# Changing an antibody Fv against alpha-amylase inhibitor Paim-2

Target, Paim-2 from Streptomyces: SDASEPAPACVVMYESWRYTTAANNCADTVSVSVAYQDGATGPCATLPPGAVTTVGEGYLGEHGHPDHLALCPSS

Starting Fv: VH: QVQLVQSGAEVKKPGASVKVSCKASGYNFIFYDMNWVRQAPGQGLEWMGDIELISGETQYDKKFQGRVTMTRDTSISTAYMELSRLRSDDTAVYYCARIPIDDPEDLGMDVWGQGTTVTVSS VL: DIQMTQSPSFLSASVGDRVTITCRASQGIDSLLAWYQQKPEKAPKRLIYAATKLQSGVPSRFSGSGSGTEFTLTISSLQPEDFATYYCQQLSSYSLTFGQGTKLEIK

Computed backbone of the complex, before any changes:
Amino acid sequence: SDASEPAPACVVMYESWRYTTAANNCADTVSVSVAYQDGATGPCATLPPGAVTTVGEGYLGEHGHPDHLALCPSS
Amino acid sequence: QVQLVQSGAEVKKPGASVKVSCKASGYNFIFYDMNWVRQAPGQGLEWMGDIELISGETQYDKKFQGRVTMTRDTSISTAYMELSRLRSDDTAVYYCARIPIDDPEDLGMDVWGQGTTVTVSS
Amino acid sequence: DIQMTQSPSFLSASVGDRVTITCRASQGIDSLLAWYQQKPEKAPKRLIYAATKLQSGVPSRFSGSGSGTEFTLTISSLQPEDFATYYCQQLSSYSLTFGQGTKLEIK
């Protein structure tokens, strides 16, 4: 398969017009990237437990609406 | 029921800082961006910046970069704008205004605070 | 930054008149534009969003049109309560700039 594994459900994606934001509600550190509906992906971000950080452009950006967060074991 | 209530009027001397609060009620605070707009006496509206309330990410207009700080406390549904190194031409009414973040067709500042008058006098 | 230029800056009109206010963007903003009405000592009120969509509770005599760089706000039959200052605002860039305003006064 060519797709990265979807992020666990405890990592929540928030979409907005300016930003796509990930919140790690899991007990472990996770690394995620945003996958957009147009097939584009954002850069890999590492989130410690409790972290809330932007992971890409929002839906008025170049790639439109995000679809989901995916695991990105960057190393 | 949806409302934004701002802190009271401030009188400051040049060189001081002012921090204006904006308390939201009647809606889910973190699903909107909070914006700050000011209006000097007899002048038009001037966008200062915004804060995404879920992430804390900020965007400031270049005019205010380096003097403005926007923050929030999600536990009390309150946003803050602090403007430092005040000068007389910072005298204005300062408004908070929300922008919905979840509907690309419903953009713009749909609910505004009542305004906070800041007077900077020498 | 995207500059928004309103015209006219000042407009004198009579009750019953049809008035048009124009807002021009320095670059394309699609339909990402809102119109606001502001009366003295009051916060602005959103009238139009997405260039053409009427805010709930706003009278149907208000309408918006345009896309790209040229936008208009039209009041089809001016009422006494419509004397106010009107602002456009673009929401296409990271800096959300307003037009300089159009003051609509009674003739």

The site combines strand residues Y14, E15, Y19, T21, V52 and T54 with loop residues S16, W17, R18, Y59 and L60. Antibody residues are marked VH or VL, unmarked residues are the target's, and numbering is sequential along each chain. All structures and binding effects are computed, not measured.

## VH I101G/VL Y94D

VH I101 in CDR-H3 rests against S16 and W17 and makes backbone hydrogen bonds to W17 and Y59. The VL Y94 backbone, in CDR-L3, bonds to R18. This mutant is expected to enhance affinity and becomes the best design so far.

Glycine only grazes the target, while VL D94 keeps the backbone bond and adds a salt bridge to R18. Either charge pairing or a more flexible loop could explain the gain.

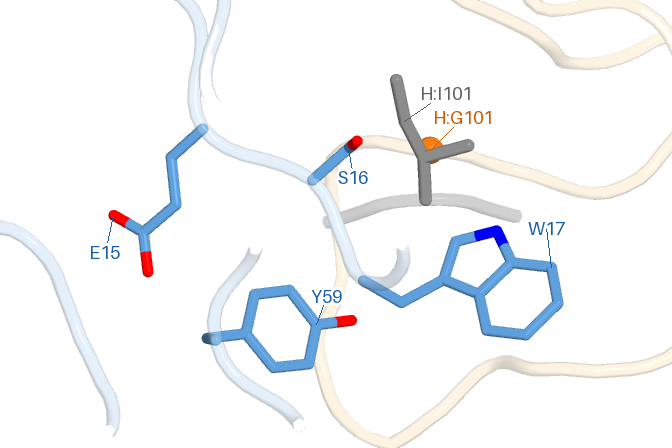
VH I101G beside E15, S16, W17 and Y59, with the old side chain gray, the new residue orange and target residues blue. Here and below, any dashes link polar atoms that lie close in one sampled model; the description keeps to bonds found in a majority of the models.

## VH D50Q/E57M/D103T

In CDR-H2, VH D50 forms a salt bridge with R18 and VH E57 lies against Y19 and T54. The VH D103 backbone bonds to Y59. Predicted binding is greatly reduced.

No reliable pose emerges. Removing a charged partner of R18 is one plausible cause.

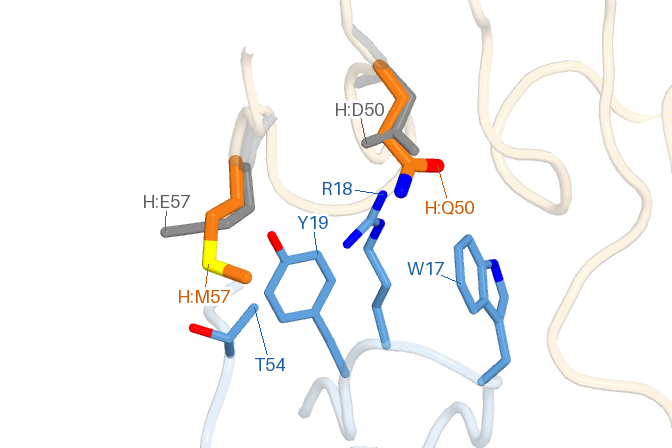
VH E57M/D50Q laid onto the earlier pose, near W17, R18, Y19 and T54.

## VH E52R/I54Y/L107W

VH E52 hydrogen-bonds to S16 and T21 and touches Y19, VH I54 contacts Y14 and T21, and VH L107 meets W17. The changes are predicted to weaken binding sharply.

The pose is uncertain, though three larger side chains and a reversed charge may disrupt the fit.

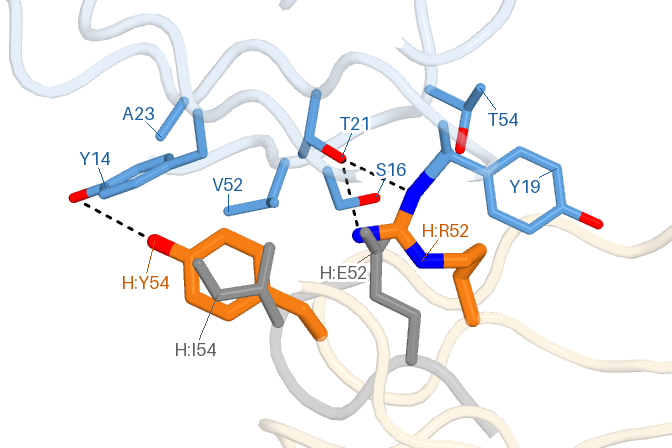
VH E52R/I54Y near Y14, S16, Y19 and T21.

## VH E57D/G101D

VH E57 leans on Y19 and T54, and VH G101 skims E15, S16 and W17. The pair is expected to reduce affinity.

The complex cannot be modelled confidently. A shorter acid may reach Y19 poorly, or E15 may repel VH D101.

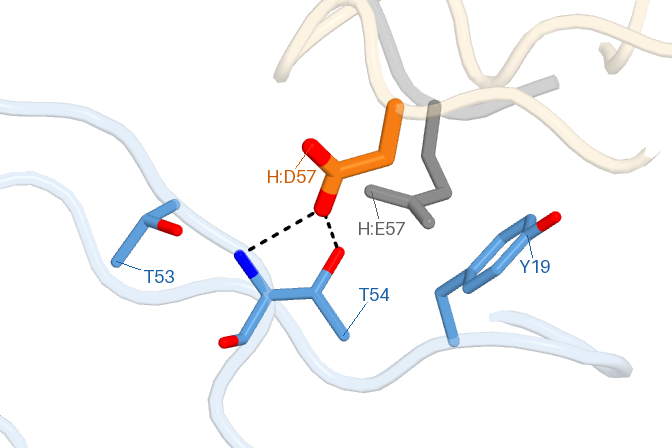
VH E57D near Y19, T53 and T54.

## VH G101L/VL S93N/VL D94G

VH G101 sits lightly on E15, S16 and W17. VL S93 brushes R18, which VL D94 holds by backbone bond and salt bridge. Predicted binding is reduced.

Leucine contacts S16 and VH E57 gains a bond to T54, but VL N93 has no stable contact and VL G94 keeps only the backbone bond. Added loop bulk or lost charge may be responsible.

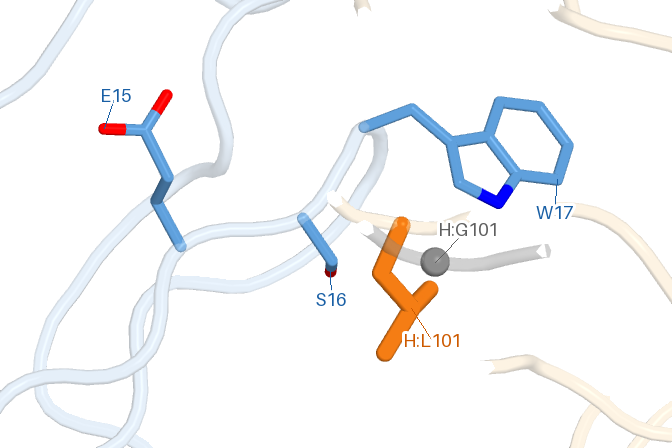
VH G101L beside E15, S16 and W17.

## VH E57L/Q59D

Both positions are in CDR-H2, VH E57 against Y19 and T54 and VH Q59 against R18. This mutant is expected to reduce affinity substantially.

An acid near R18 might seem attractive, but without a dependable pose the contacts offer no explanation.

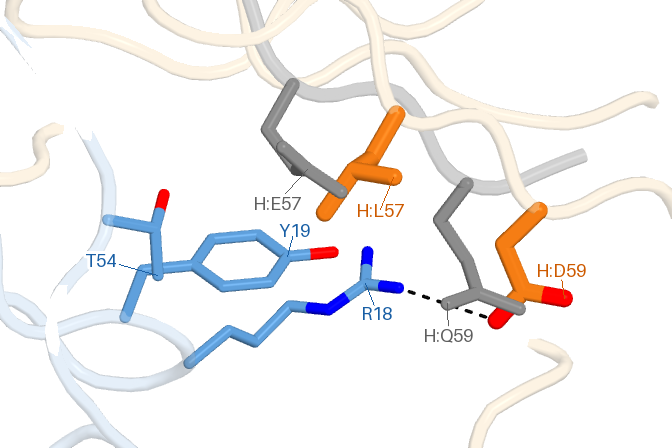
VH E57L/Q59D near R18, Y19 and T54.

## VH I54K/E57I/Q59D

VH I54 covers Y14 and T21, VH E57 meets Y19 and T54, and VH Q59 touches R18. Predicted binding falls steeply.

The pose is unresolved. All four mutants replacing VH E57 fare worse, suggesting that glutamate suits this spot, although none changes it alone.

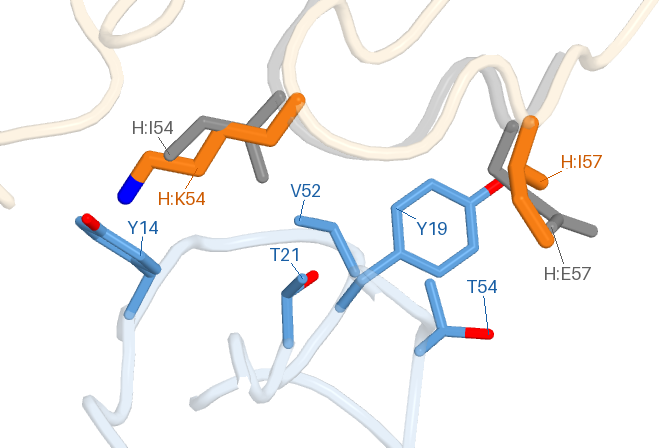
VH E57I/I54K laid onto the earlier pose, near Y14, Y19, T21 and T54.

## VH S55N/I99L/P104Y

VH S55 in CDR-H2 scarcely reaches T21, V52 and T54. In CDR-H3, VH I99 now only grazes W17, and VH P104 rests on Y59. Predicted binding is improved, and all three changes are carried forward.

VH N55 hydrogen-bonds to T21 and T54, VH L99 settles against W17, and VH Y104 covers Y59 and L60 with a backbone bond to Y59. The VH G101 backbone gains bonds to S16 and Y59. VH E57 trades packing for a hydrogen bond at T54, while VH E52 loses its bond to T21. An amide matched to two hydroxyls and fuller hydrophobic packing may both contribute.

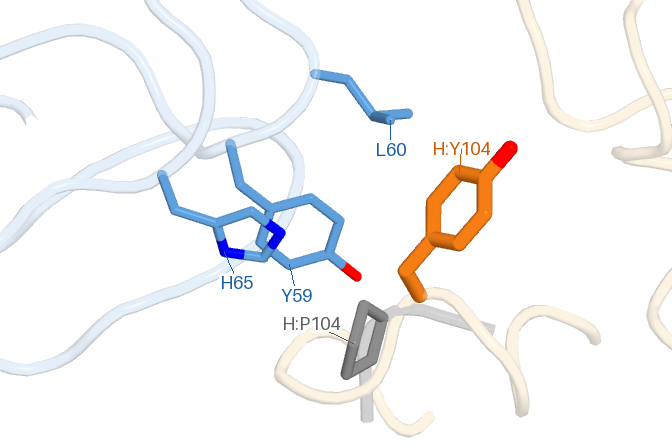
VH P104Y beside Y59, L60 and H65.

## VH N55S/VH G101I/VL L96I

VH N55 bonds to T21 and T54, the VH G101 backbone bonds to S16, W17 and Y59, and VL L96 touches W17. Together the changes are predicted to weaken binding.

VL I96 still meets W17, but serine loses both threonine bonds, and VH I101 touches S16 while bonding only to Y59. The VL D94 salt bridge also disappears. Such losses probably outweigh the contacts gained elsewhere.

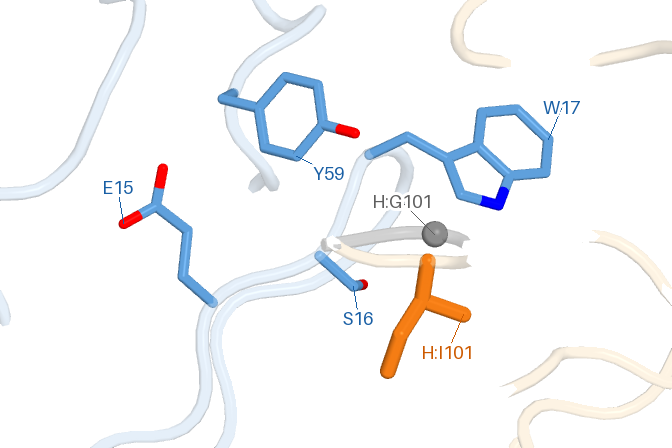
VH G101I beside E15, S16, W17 and Y59.

## VH D33Y/VH I54T/VL S93R

VH D33 in CDR-H1 hydrogen-bonds to W17, VH I54 contacts Y14 and T21, and VL S93 skims R18. The mutant is expected to reduce affinity.

Tyrosine spreads across S16 through Y19, bonding to S16 and the R18 backbone. However, VH T54 makes only faint contact and VL R93 none that lasts. VH E52 and VH G101 lose their S16 bonds, and VL D94 its salt bridge. The large ring may gain contacts at its neighbours' expense.

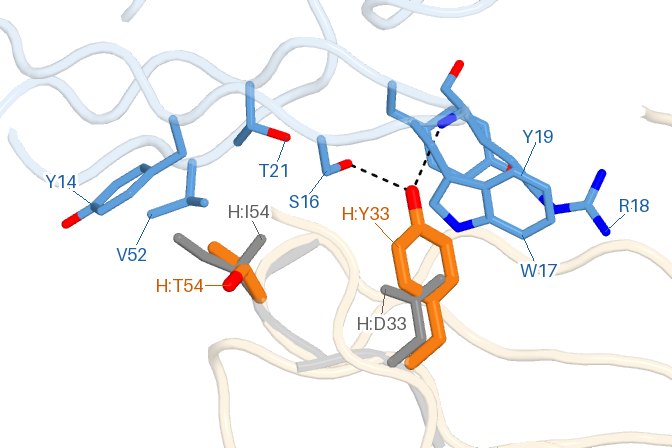
VH D33Y/I54T near Y14, S16, W17, R18, Y19 and T21.

## VH G101I/D102E/Y104P

VH G101 bonds to S16, W17 and Y59, VH D102 brushes E15, S16 and Y59, and VH Y104 covers Y59 and L60. With these CDR-H3 changes, predicted binding is reduced.

Isoleucine packs against S16 and W17 but loses the backbone bonds to them. Proline gives up L60 and a bond to Y59, and VH E102 stays peripheral. The added packing apparently cannot repay these losses.

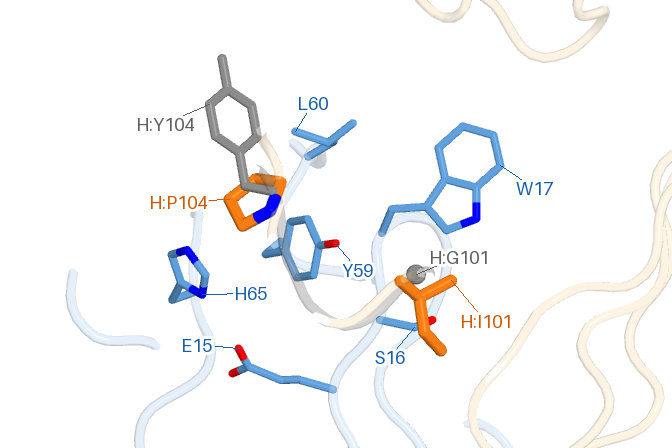
VH G101I/Y104P near S16, W17, Y59 and L60.

## VH E52N/D102T/D106N

VH E52 bonds to S16 and touches Y19, VH D102 makes glancing contacts, and VH D106 has no lasting partner on the target. The changes are predicted to strengthen binding, giving a new best design so far.

VH N52 keeps Y19, the other two remain peripheral, and the S16 bonds from VH positions 52 and 101 vanish. Contacts do not explain the gain. Shedding three negative charges may ease repulsion from this acidic target.

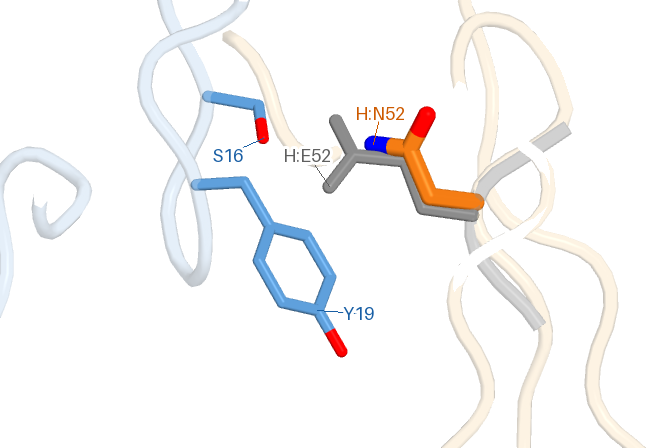
VH E52N beside S16 and Y19.

## VH D50L/VH N52A/VL S93Q

VH D50 pairs with the charge of R18, VH N52 lies against Y19, and VL S93 grazes R18. A large reduction in affinity is expected.

Leucine hardly reaches R18, alanine retains Y19, and VL Q93 finds no steady partner. Hydrogen bonds rearrange nearby, with VL D94 losing its backbone bond to R18. Losing the VH D50 salt bridge is a likely cause, consistent with the mutant containing VH D50Q.

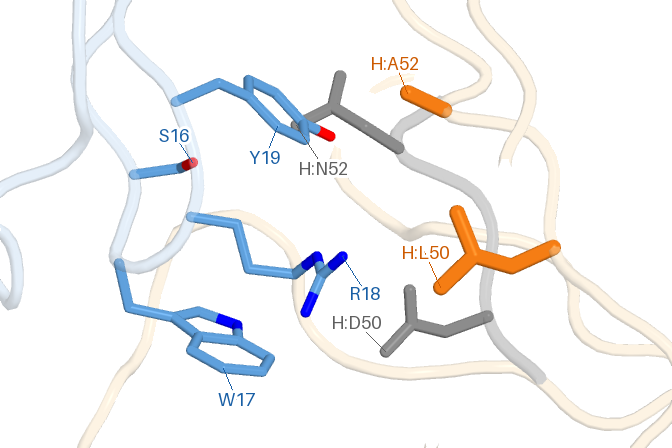
VH D50L/N52A near S16, W17, R18 and Y19.

## VH G101F/Y104L

The VH G101 backbone bonds to W17 and Y59, while VH Y104 bonds to Y59 and covers it and L60. This pair is predicted to weaken binding.

Phenylalanine contacts S16 and W17 but loses the W17 backbone bond. Leucine keeps the packing without the Y59 bond. Bulk at VH 101 may again hinder a close backbone approach.

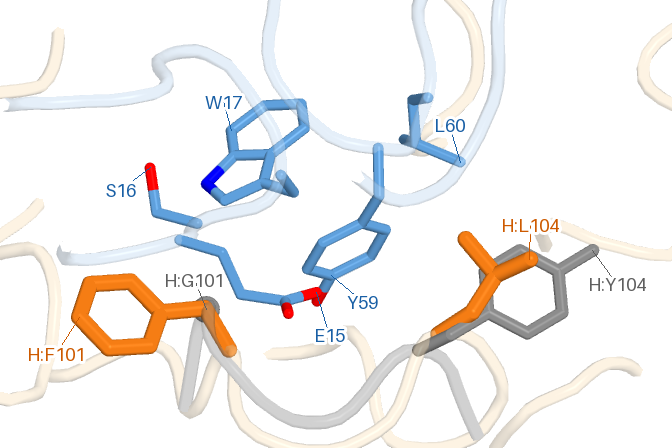
VH G101F/Y104L near S16, W17, Y59 and L60.

## VH T102N/VL S93Y

VH T102 lightly touches E15, S16 and Y59, as VL S93 does R18. Predicted binding is essentially unchanged, and the best design so far stands.

Both new residues remain marginal. The VL D94 salt bridge is lost, which suggests that it is not indispensable.

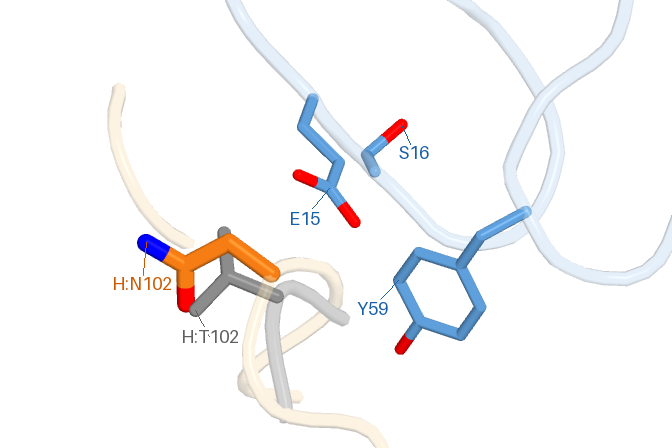
VH T102N beside E15, S16 and Y59.

## The final design and what the target favors

The best design overall carries VH E52N/S55N/I99L/I101G/D102T/P104Y/D106N and VL Y94D. Its predicted binding is greatly improved over the start, with a confidently modelled interface.

Final Fv: VH: QVQLVQSGAEVKKPGASVKVSCKASGYNFIFYDMNWVRQAPGQGLEWMGDINLINGETQYDKKFQGRVTMTRDTSISTAYMELSRLRSDDTAVYYCARLPGTDYENLGMDVWGQGTTVTVSS VL: DIQMTQSPSFLSASVGDRVTITCRASQGIDSLLAWYQQKPEKAPKRLIYAATKLQSGVPSRFSGSGSGTEFTLTISSLQPEDFATYYCQQLSSDSLTFGQGTKLEIK

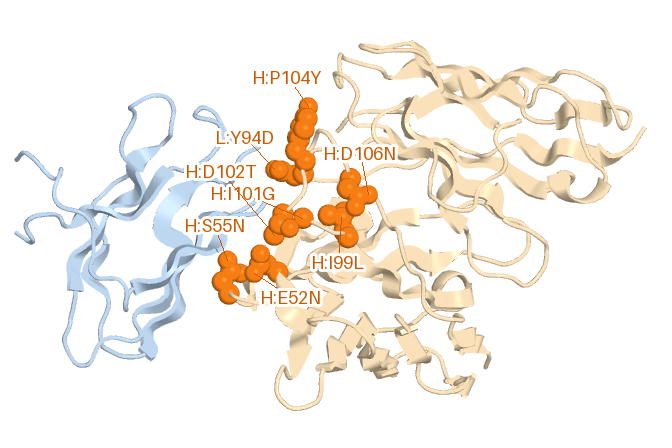
The final complex, with the target pale blue, the binder pale orange and side chains that differ from the start as orange spheres.

Because changes come in groups, preferences at single positions are inferred. The predictions favor surrounding W17 with leucines at VH 99, VH 107 and VL 96, a hydrogen bond from VH D33, and glycine at VH 101 for backbone pairing. R18 favors acidic partners, VH D50 more clearly than VL D94, with VH Q59 alongside.

On the strands, the models favor hydrophobic VH F31 and VH I54 against Y14, polar VH N52 and VH E57 against Y19, and the VH N55 amide bridging T21 and T54. Tyrosine at VH 104 suits Y59 and L60, with VL L32 also covering L60.

Fewer acids at the edge of CDR-H3 may help. The predictions argue against replacing VH D50 or VH E57, adding a side chain at VH 101, or trading established hydrogen bonds for bulk.